# Substitutions in a minibinder against a MarR family regulator

The surface this binder covers, on a MarR family transcriptional regulator from Burkholderiales, runs across a helical face and onto the neighbouring strands and loops. It presents a mix of nonpolar, small polar and basic side chains. The binder is a 77-residue miniprotein with three helices.

Target sequence: MCICTQYTFLMTIPIAQVCNCFAARQAARFITQLYERHLSKAGITGSQYTILAVIQSRPGIAMAELAHELVMDRTSLVRALKPLLSNGYVTAAPGPNAGRKMALSLSSSGLEKFREAGPHWQAAQREWELMVGSERAKALREELIAVTRM

Starting binder: NERRRREFRRLFREQFYDFLLTIAAAGADGDDDDEEDDRFFRRHFRRFERTIRRLGRQYLDDEDERRRVIREQFNDQ

The predicted pose of the binder on its target:
Amino acid sequence: MCICTQYTFLMTIPIAQVCNCFAARQAARFITQLYERHLSKAGITGSQYTILAVIQSRPGIAMAELAHELVMDRTSLVRALKPLLSNGYVTAAPGPNAGRKMALSLSSSGLEKFREAGPHWQAAQREWELMVGSERAKALREELIAVTRM
Amino acid sequence: NERRRREFRRLFREQFYDFLLTIAAAGADGDDDDEEDDRFFRRHFRRFERTIRRLGRQYLDDEDERRRVIREQFNDQ
Repeated sequence: MCICTQYTFLMTIPIAQVCNCFAARQAARFITQLYERHLSKAGITGSQYTILAVIQSRPGIAMAELAHELVMDRTSLVRALKPLLSNGYVTAAPGPNAGRKMALSLSSSGLEKFREAGPHWQAAQREWELMVGSERAKALREELIAVTRM
Repeated sequence: NERRRREFRRLFREQFYDFLLTIAAAGADGDDDDEEDDRFFRRHFRRFERTIRRLGRQYLDDEDERRRVIREQFNDQ
């Protein structure tokens, strides 16, 4: 739970107008629900689609690199990977040089699922951009990425 | 038998998931040039492999079948 000291100091101002944490969480909840409406048609969540997309773009990515890309701690990533491993969409094996790290890749069925989900993801992208405006959507995305940048 | 193959695959995934959690919790999955982490990773991966070979012999009688099923778990298909 986030408690904003600004709101408690200024009791007449609603927390939604002054608390950065509350505002960010509201926006995240809203856009997540929008994307879930589309991606559920492919039988995966928005979070799962993102995981598949990153692995597809960087086959053999190590778990630590994937966690960093997704802004997740490592154990949270392993928990998120569990259903994708169980369904056979993601495979993990020692790296190409008998590596000391596990390399993640999409299986053929994982790639098929990713391709099936793509049009639904694009529909969610379009709905969001029509709602907020294409230029504004880009600006918002860039600012949000900038604040998580390492 | 097909039921025994399914049970082996389930056990494989459970052991593999446990291995991944162990490595992630210890921080041995991504730090550069840490010899202790490398030894930790290799030790636990070998334990995982030994466990899988033991379970394979218990559930799958044919050596070629064991190799095939294990290969499938590491690869797609």

All structures here are computed, and each change in binding reflects how a model judges that variant's interface, with nothing measured. Each mutant is made from the running best and compared with it. Substitutions are always in the binder, and target residues are labelled as such.

## 1. A24D + V69A

As a result of A24D + V69A, predicted affinity decreases. A24D adds a charge to helix 1, and V69A trims a nonpolar side chain in helix 3. Neither this mutant nor the starting design can be placed reliably on the target, so contacts cannot explain the loss. The start remains the running best.

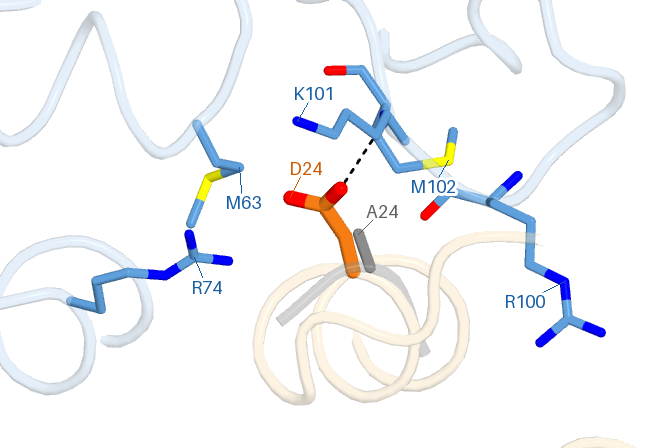
A24D near target M63, R74 and R100, with the old binder laid onto the new pose, the old side chain gray, the new one orange and target residues blue. In every panel, a dashed line is a polar contact in that particular model; some don't hold up in repeat predictions, and the text doesn't count them.

## 2. F19V + L21V

F19V + L21V, when compared with the running best, produces looser predicted binding, and the pair is dropped. The pose is still uncertain. Valine is smaller than either helix 1 residue it replaces and is a poor helix former, so lost nonpolar surface or a less stable helix could be responsible.

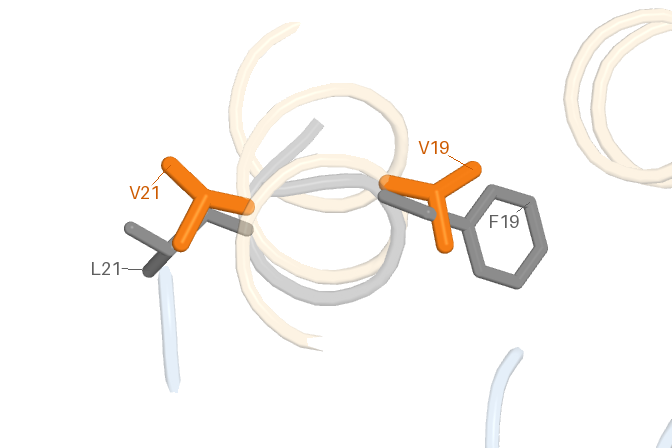
F19V + L21V, with the old binder laid onto the new pose and no target residue near enough to draw.

## 3. L20Y

In the L20Y variant, the modelled bond with the target is weaker than in the running best. Tyrosine brings a rigid ring and a hydroxyl to helix 1, which may fit less well than leucine, but there is no dependable pose to check this against. L20 stays.

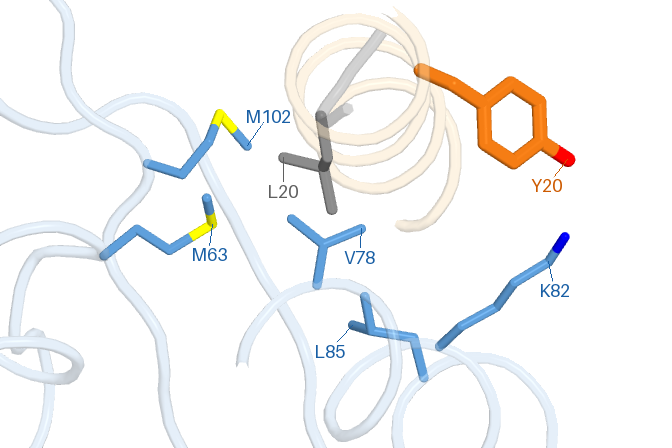
L20Y with target M63, V78, K82, L85 and M102.

## 4. L21M + D37A

With L21M + D37A, predicted affinity increases. The binder now has a defined position: M21 in helix 1 lies against target T75 and V78, and A37 in helix 2 against target R100. Both offer nonpolar surface, which even arginine can meet with the carbon stretch of its side chain. This mutant alone cannot divide the credit, and both substitutions are carried forward.

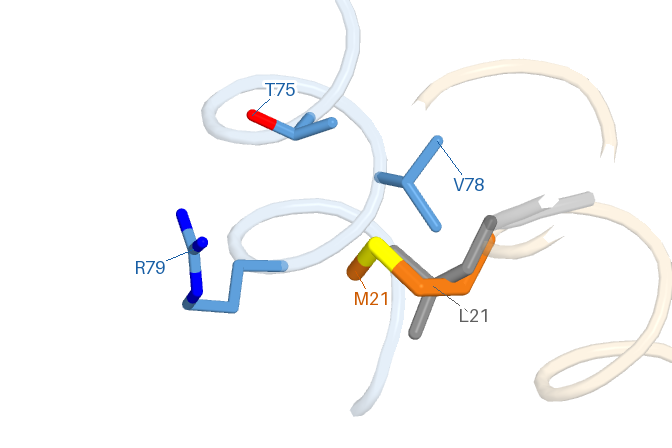
L21M with target T75, V78 and R79.

## 5. D34N + F74Y

Compared with the running best, D34N + F74Y produces tighter computed binding. Loop residue 34 only grazes target R100 in either form, and the ring at position 74 in helix 3 rests on target A93 and P94 before and after. The contacts do not reveal whether the lost charge or the added hydroxyl helps. Both substitutions are kept.

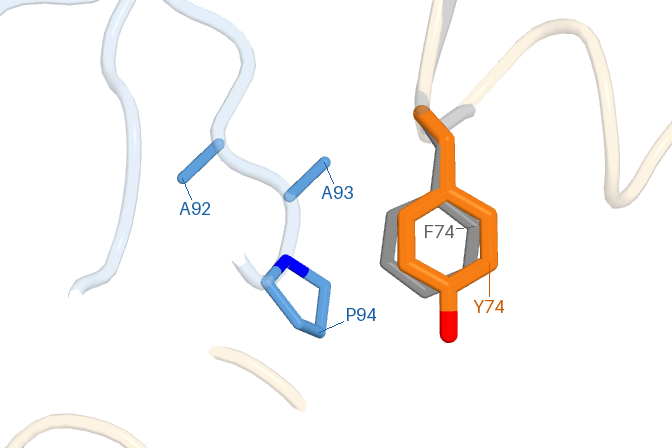
F74Y with target A92, A93 and P94.

## 6. A25Q + F41K

In the A25Q + F41K variant, the predicted bond with the target is about as strong as in the running best. Position 25 stays at the fringe of target T75. F41 in helix 2 sits against target R100 and M102, whereas lysine hardly reaches them.

The binder's loop loses hydrogen bonds to target R100 and packing against target K101, while helix 1 gains contact with target L85 and M63. These changes may offset each other. The pair is not adopted.

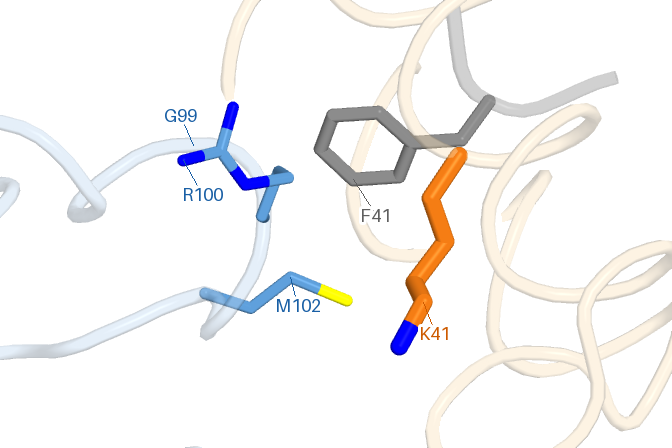
F41K with target G99, R100 and M102.

## 7. D31W + D32K

As a result of D31W + D32K, predicted affinity falls sharply. In the running best, loop residue D31 forms a salt bridge with target K101, and D32 makes a salt bridge and a backbone hydrogen bond with target R100. The mutant has no reliable pose. Removing both acids and putting a lysine beside this basic target loop probably turns attraction into repulsion, although the bulk of tryptophan could also matter. Both aspartates stay.

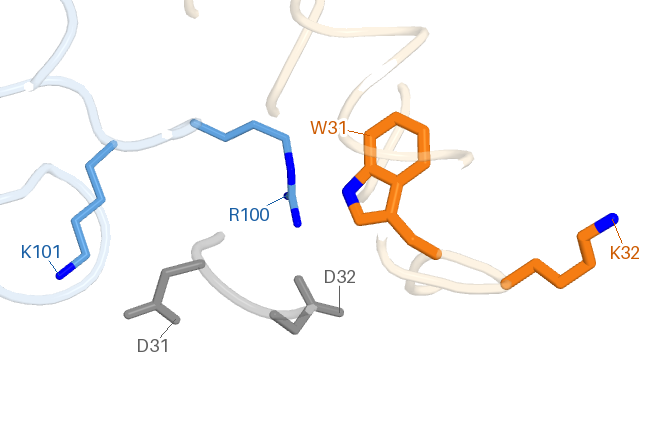
D31W + D32K beside target R100 and K101, with the variant laid onto the earlier pose.

## 8. A28Y

A28Y, set against the running best, produces much looser modelled binding and is discarded. The backbone of loop residue A28 hydrogen bonds to target R100, but Y28 only brushes that residue. Binder D29 also loses contact with target M63, and binder R13 with target S86. The loop seems unable to accommodate a large ring without disturbing other parts of the interface.

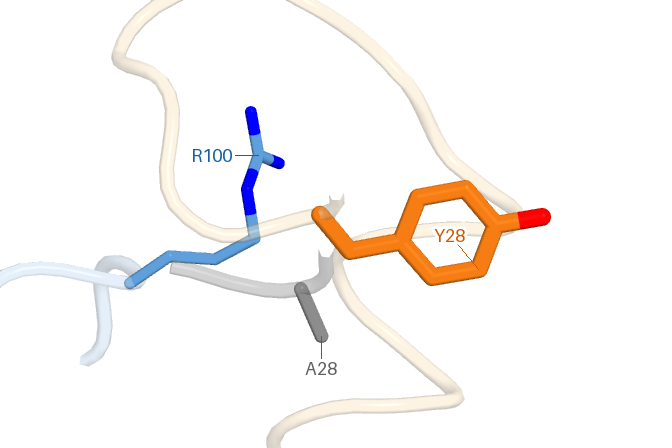
A28Y with target R100.

## 9. N75T

The N75T variant is predicted to bind about as strongly as the running best. This position, in the loop after helix 3, makes no lasting target contact with either side chain, which probably explains the indifference. N75 is retained.

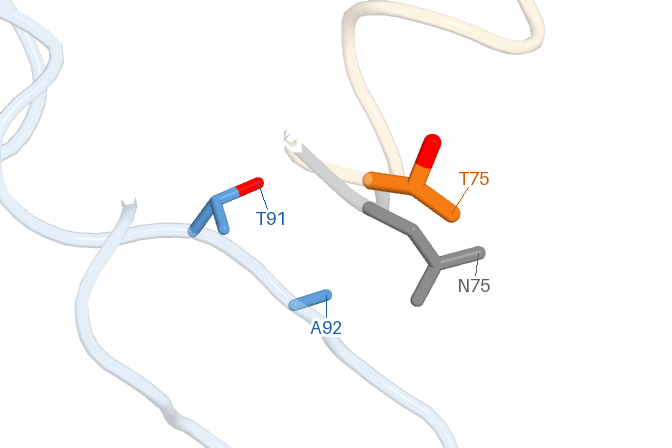
N75T with target T91 and A92.

## 10. D29A

With D29A, computed affinity drops steeply. Loop residue D29 lies against target M63 and R74 and forms a salt bridge with the arginine, while alanine holds no steady contact. The binder shifts, losing the hydrogen bonds from R13 to target S86 and from A28 to target R100.

Binder D32 now pairs with target R74, and helix 2 gains some packing, but this does not make up the loss. D29 appears to fix the loop's position on the target, and it stays.

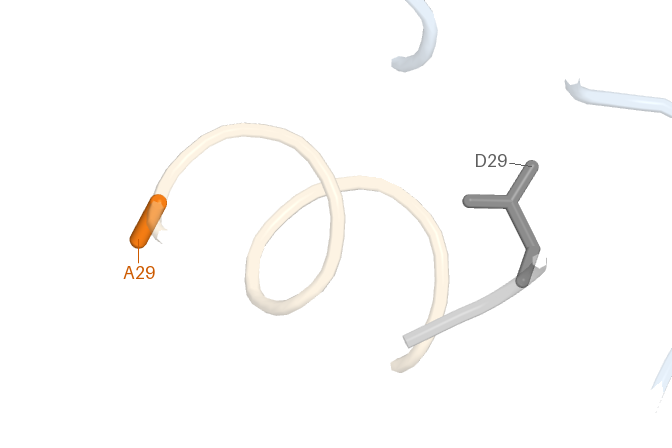
D29A, with the old binder laid onto the new pose and no target residue close enough to show.

## 11. A28D + G30D

Relative to the running best, A28D + G30D produces looser predicted binding. Residue 28 trades its hydrogen bond to target R100 for a glancing contact with target R74, and residue 30 loses its light touch on target R100 and K101. Binder D31 gains a backbone hydrogen bond to target R100, but both it and D29 lose packing.

Extra acid is thus no sure gain beside a basic surface. The loop may need the backbone freedom of glycine, though this pair does not isolate that. Neither substitution is kept.

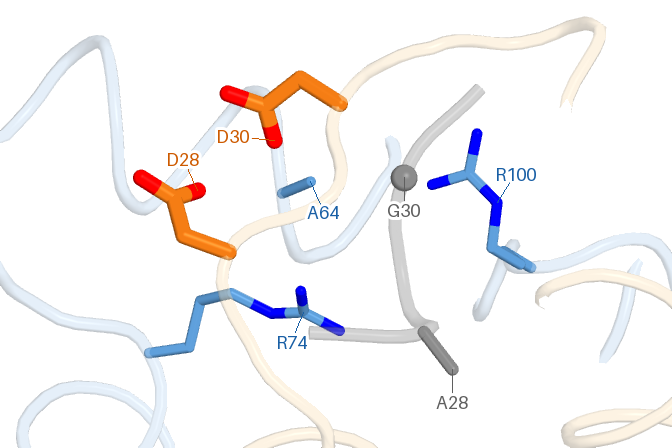
A28D + G30D near target A64, R74 and R100, with the old binder laid onto the new pose.

## 12. A28S + D38E

In the A28S + D38E variant, the modelled bond with the target is far weaker than in the running best. Both original residues engage target R100, A28 through its backbone and D38 through a salt bridge from helix 2. The substitutions are mild and preserve charge, yet the pose becomes uncertain. This suggests that the geometry around that arginine is exacting, with either change possibly at fault. The pair is dropped.

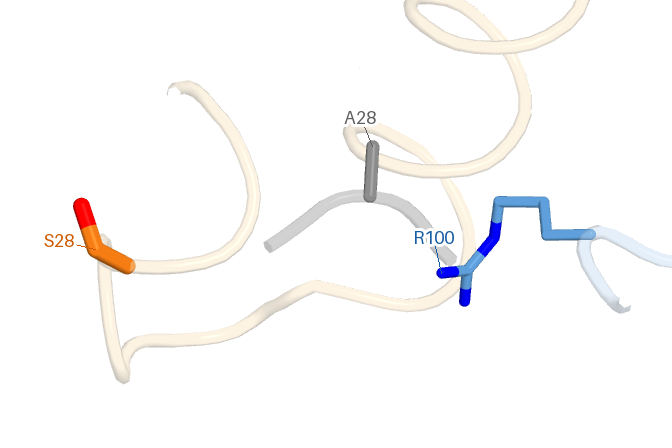
A28S beside target R100, with the variant laid onto the earlier pose.

## 13. D31H + F45L

As a result of D31H + F45L, expected affinity decreases greatly. The pair removes the acid that bridges to target K101 and the helix 2 ring that rests on target P94, and the binder no longer settles into a clear position. As in mutant 7, replacing D31 accompanies a large loss, but again a second substitution clouds the cause. The running best is unchanged.

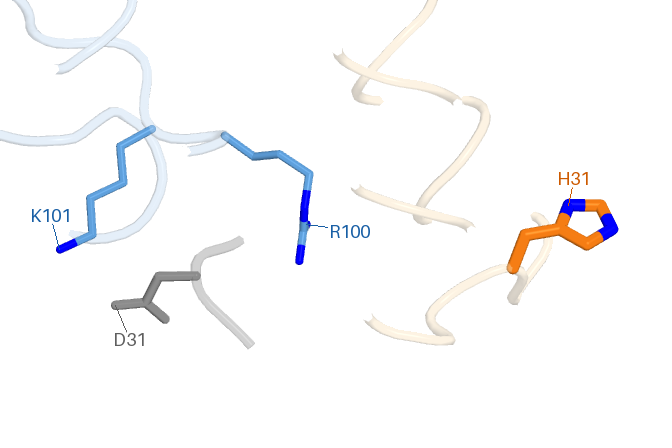
D31H beside target R100 and K101, with the variant laid onto the earlier pose.

## 14. M21L

M21L, when compared with the running best, produces roughly equivalent predicted binding. Leucine, the starting residue, touches target T75, V78 and R79 just as methionine does, so either nonpolar side chain seems to serve. That points to D37A as the useful half of mutant 4. M21 stays.

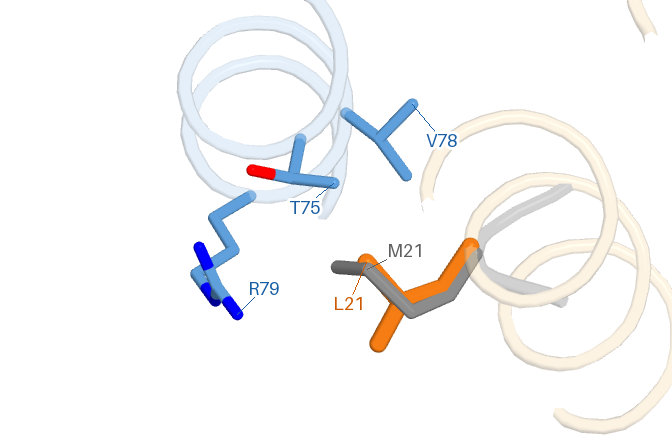
M21L with target T75, V78 and R79.

## 15. M21E + N34Q

In the M21E + N34Q variant, the computed bond with the target is much weaker than in the running best, and the pair is rejected. No trustworthy pose remains. N34 has only a marginal contact with target R100, so the likelier cause is M21E, which puts a charge where methionine covers target T75 and V78. Nearby target R79 apparently cannot compensate, though N34Q may share the blame.

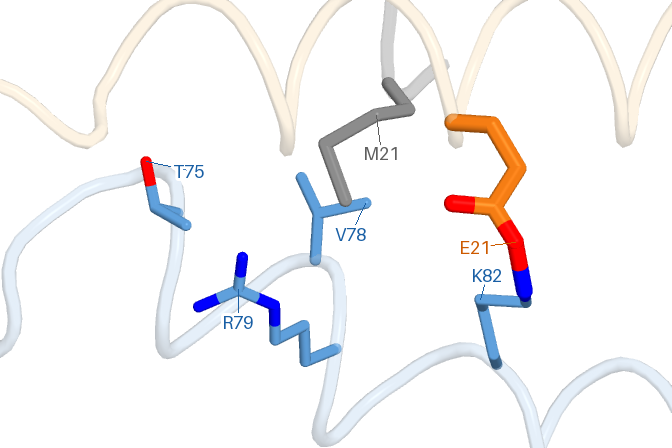
M21E with target T75, V78, R79 and K82.

## 16. A37D

With A37D, predicted affinity decreases, so alanine is retained. This reversal supports D37A as the source of the gain in mutant 4. The contacts do not explain it, since either residue lies against target R100 and binder D38 even gains packing there. Aspartate may destabilize helix 2 or crowd an already acidic stretch with more charge.

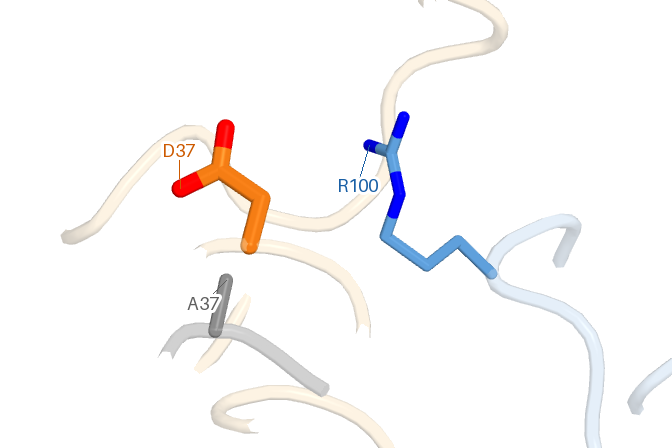
A37D with target R100.

## 17. Y17F

Compared with the running best, Y17F produces looser modelled binding. Y17 in helix 1 meets target V78 and K82, whereas phenylalanine meets target K82 and L85. Binder R13 loses its hold on target S86 and binder Y74 its contact with target A93, although D29 gains a hydrogen bond to the backbone of target A64. The hydroxyl may help seat the ring, and the helix with it. Y17 stays.

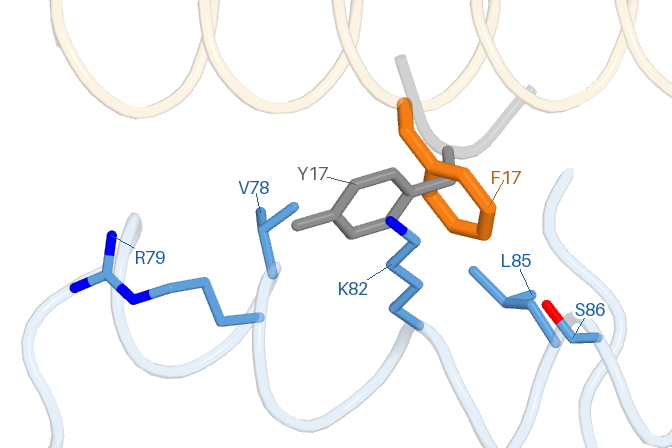
Y17F with target V78, R79, K82, L85 and S86.

## 18. F16L

In the F16L variant, the predicted bond with the target is far stronger than in the running best. Leucine keeps this helix 1 position against target A92 and gives up target M102. Packing grows elsewhere: binder R13 reaches target G88, L20 reaches target M63, and D38 lies against target R100. The smaller side chain plausibly lets the binder settle closer. F16L is carried forward.

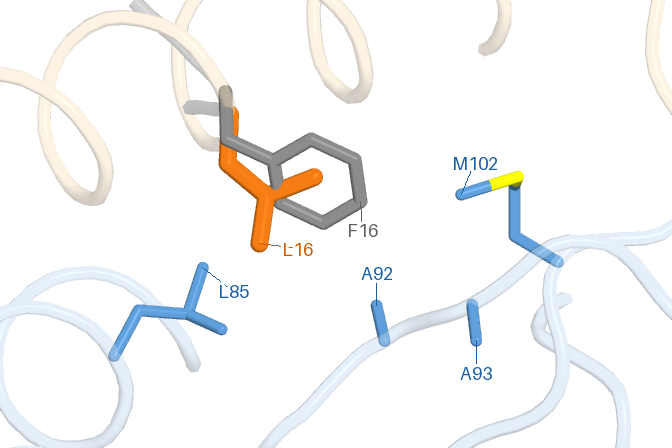
F16L with target L85, A92, A93 and M102.

## What this target wants from a binder

The best design overall is mutant 18, which carries F16L + L21M + D34N + D37A + F74Y. It has a confidently modelled interface and is predicted to bind far better than the start.

Final binder: NERRRREFRRLFREQLYDFLMTIAAAGADGDDDNEEADRFFRRHFRRFERTIRRLGRQYLDDEDERRRVIREQYNDQ

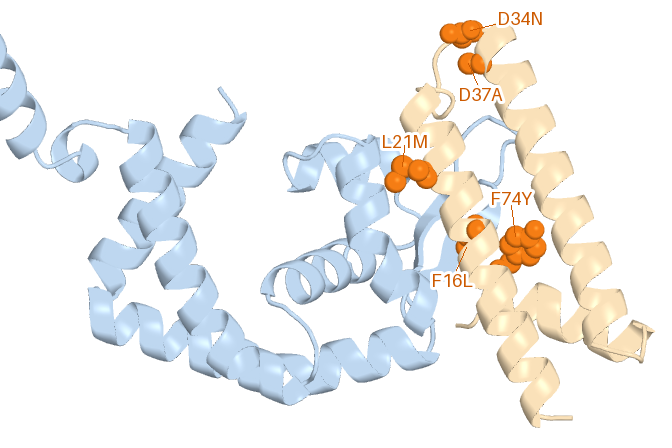
The final complex, with the target pale blue, the binder pale orange and side chains that differ from the start as orange spheres.

The predictions favor precisely placed acids facing the target's basic residues: binder D29 at target R74, D31 at target K101, and D32 and D38 at target R100. The evidence is cleanest for D29, the only one changed alone. Around them, the predictions favor small residues, with alanine at 28 and 37 and possibly glycine at 30.

Along helix 1, they favor well-sized, mostly nonpolar side chains: leucine over phenylalanine at 16, tyrosine over phenylalanine at 17, leucine at 20 against target M63, V78 and M102, and methionine or leucine at 21. Binder F45 and Y74 cover target P94, while R13 and D76 hydrogen bond to target S86 and S108 respectively, though no mutant isolates these contributions. Binder positions 25, 41 and 75 tolerate the substitutions tried.

The changes to avoid, by these predictions, are removing the salt-bridging acids, adding bulk at 28, placing an acid at 37 or probably at 21, and adding negative charge to the loop merely because the target is basic.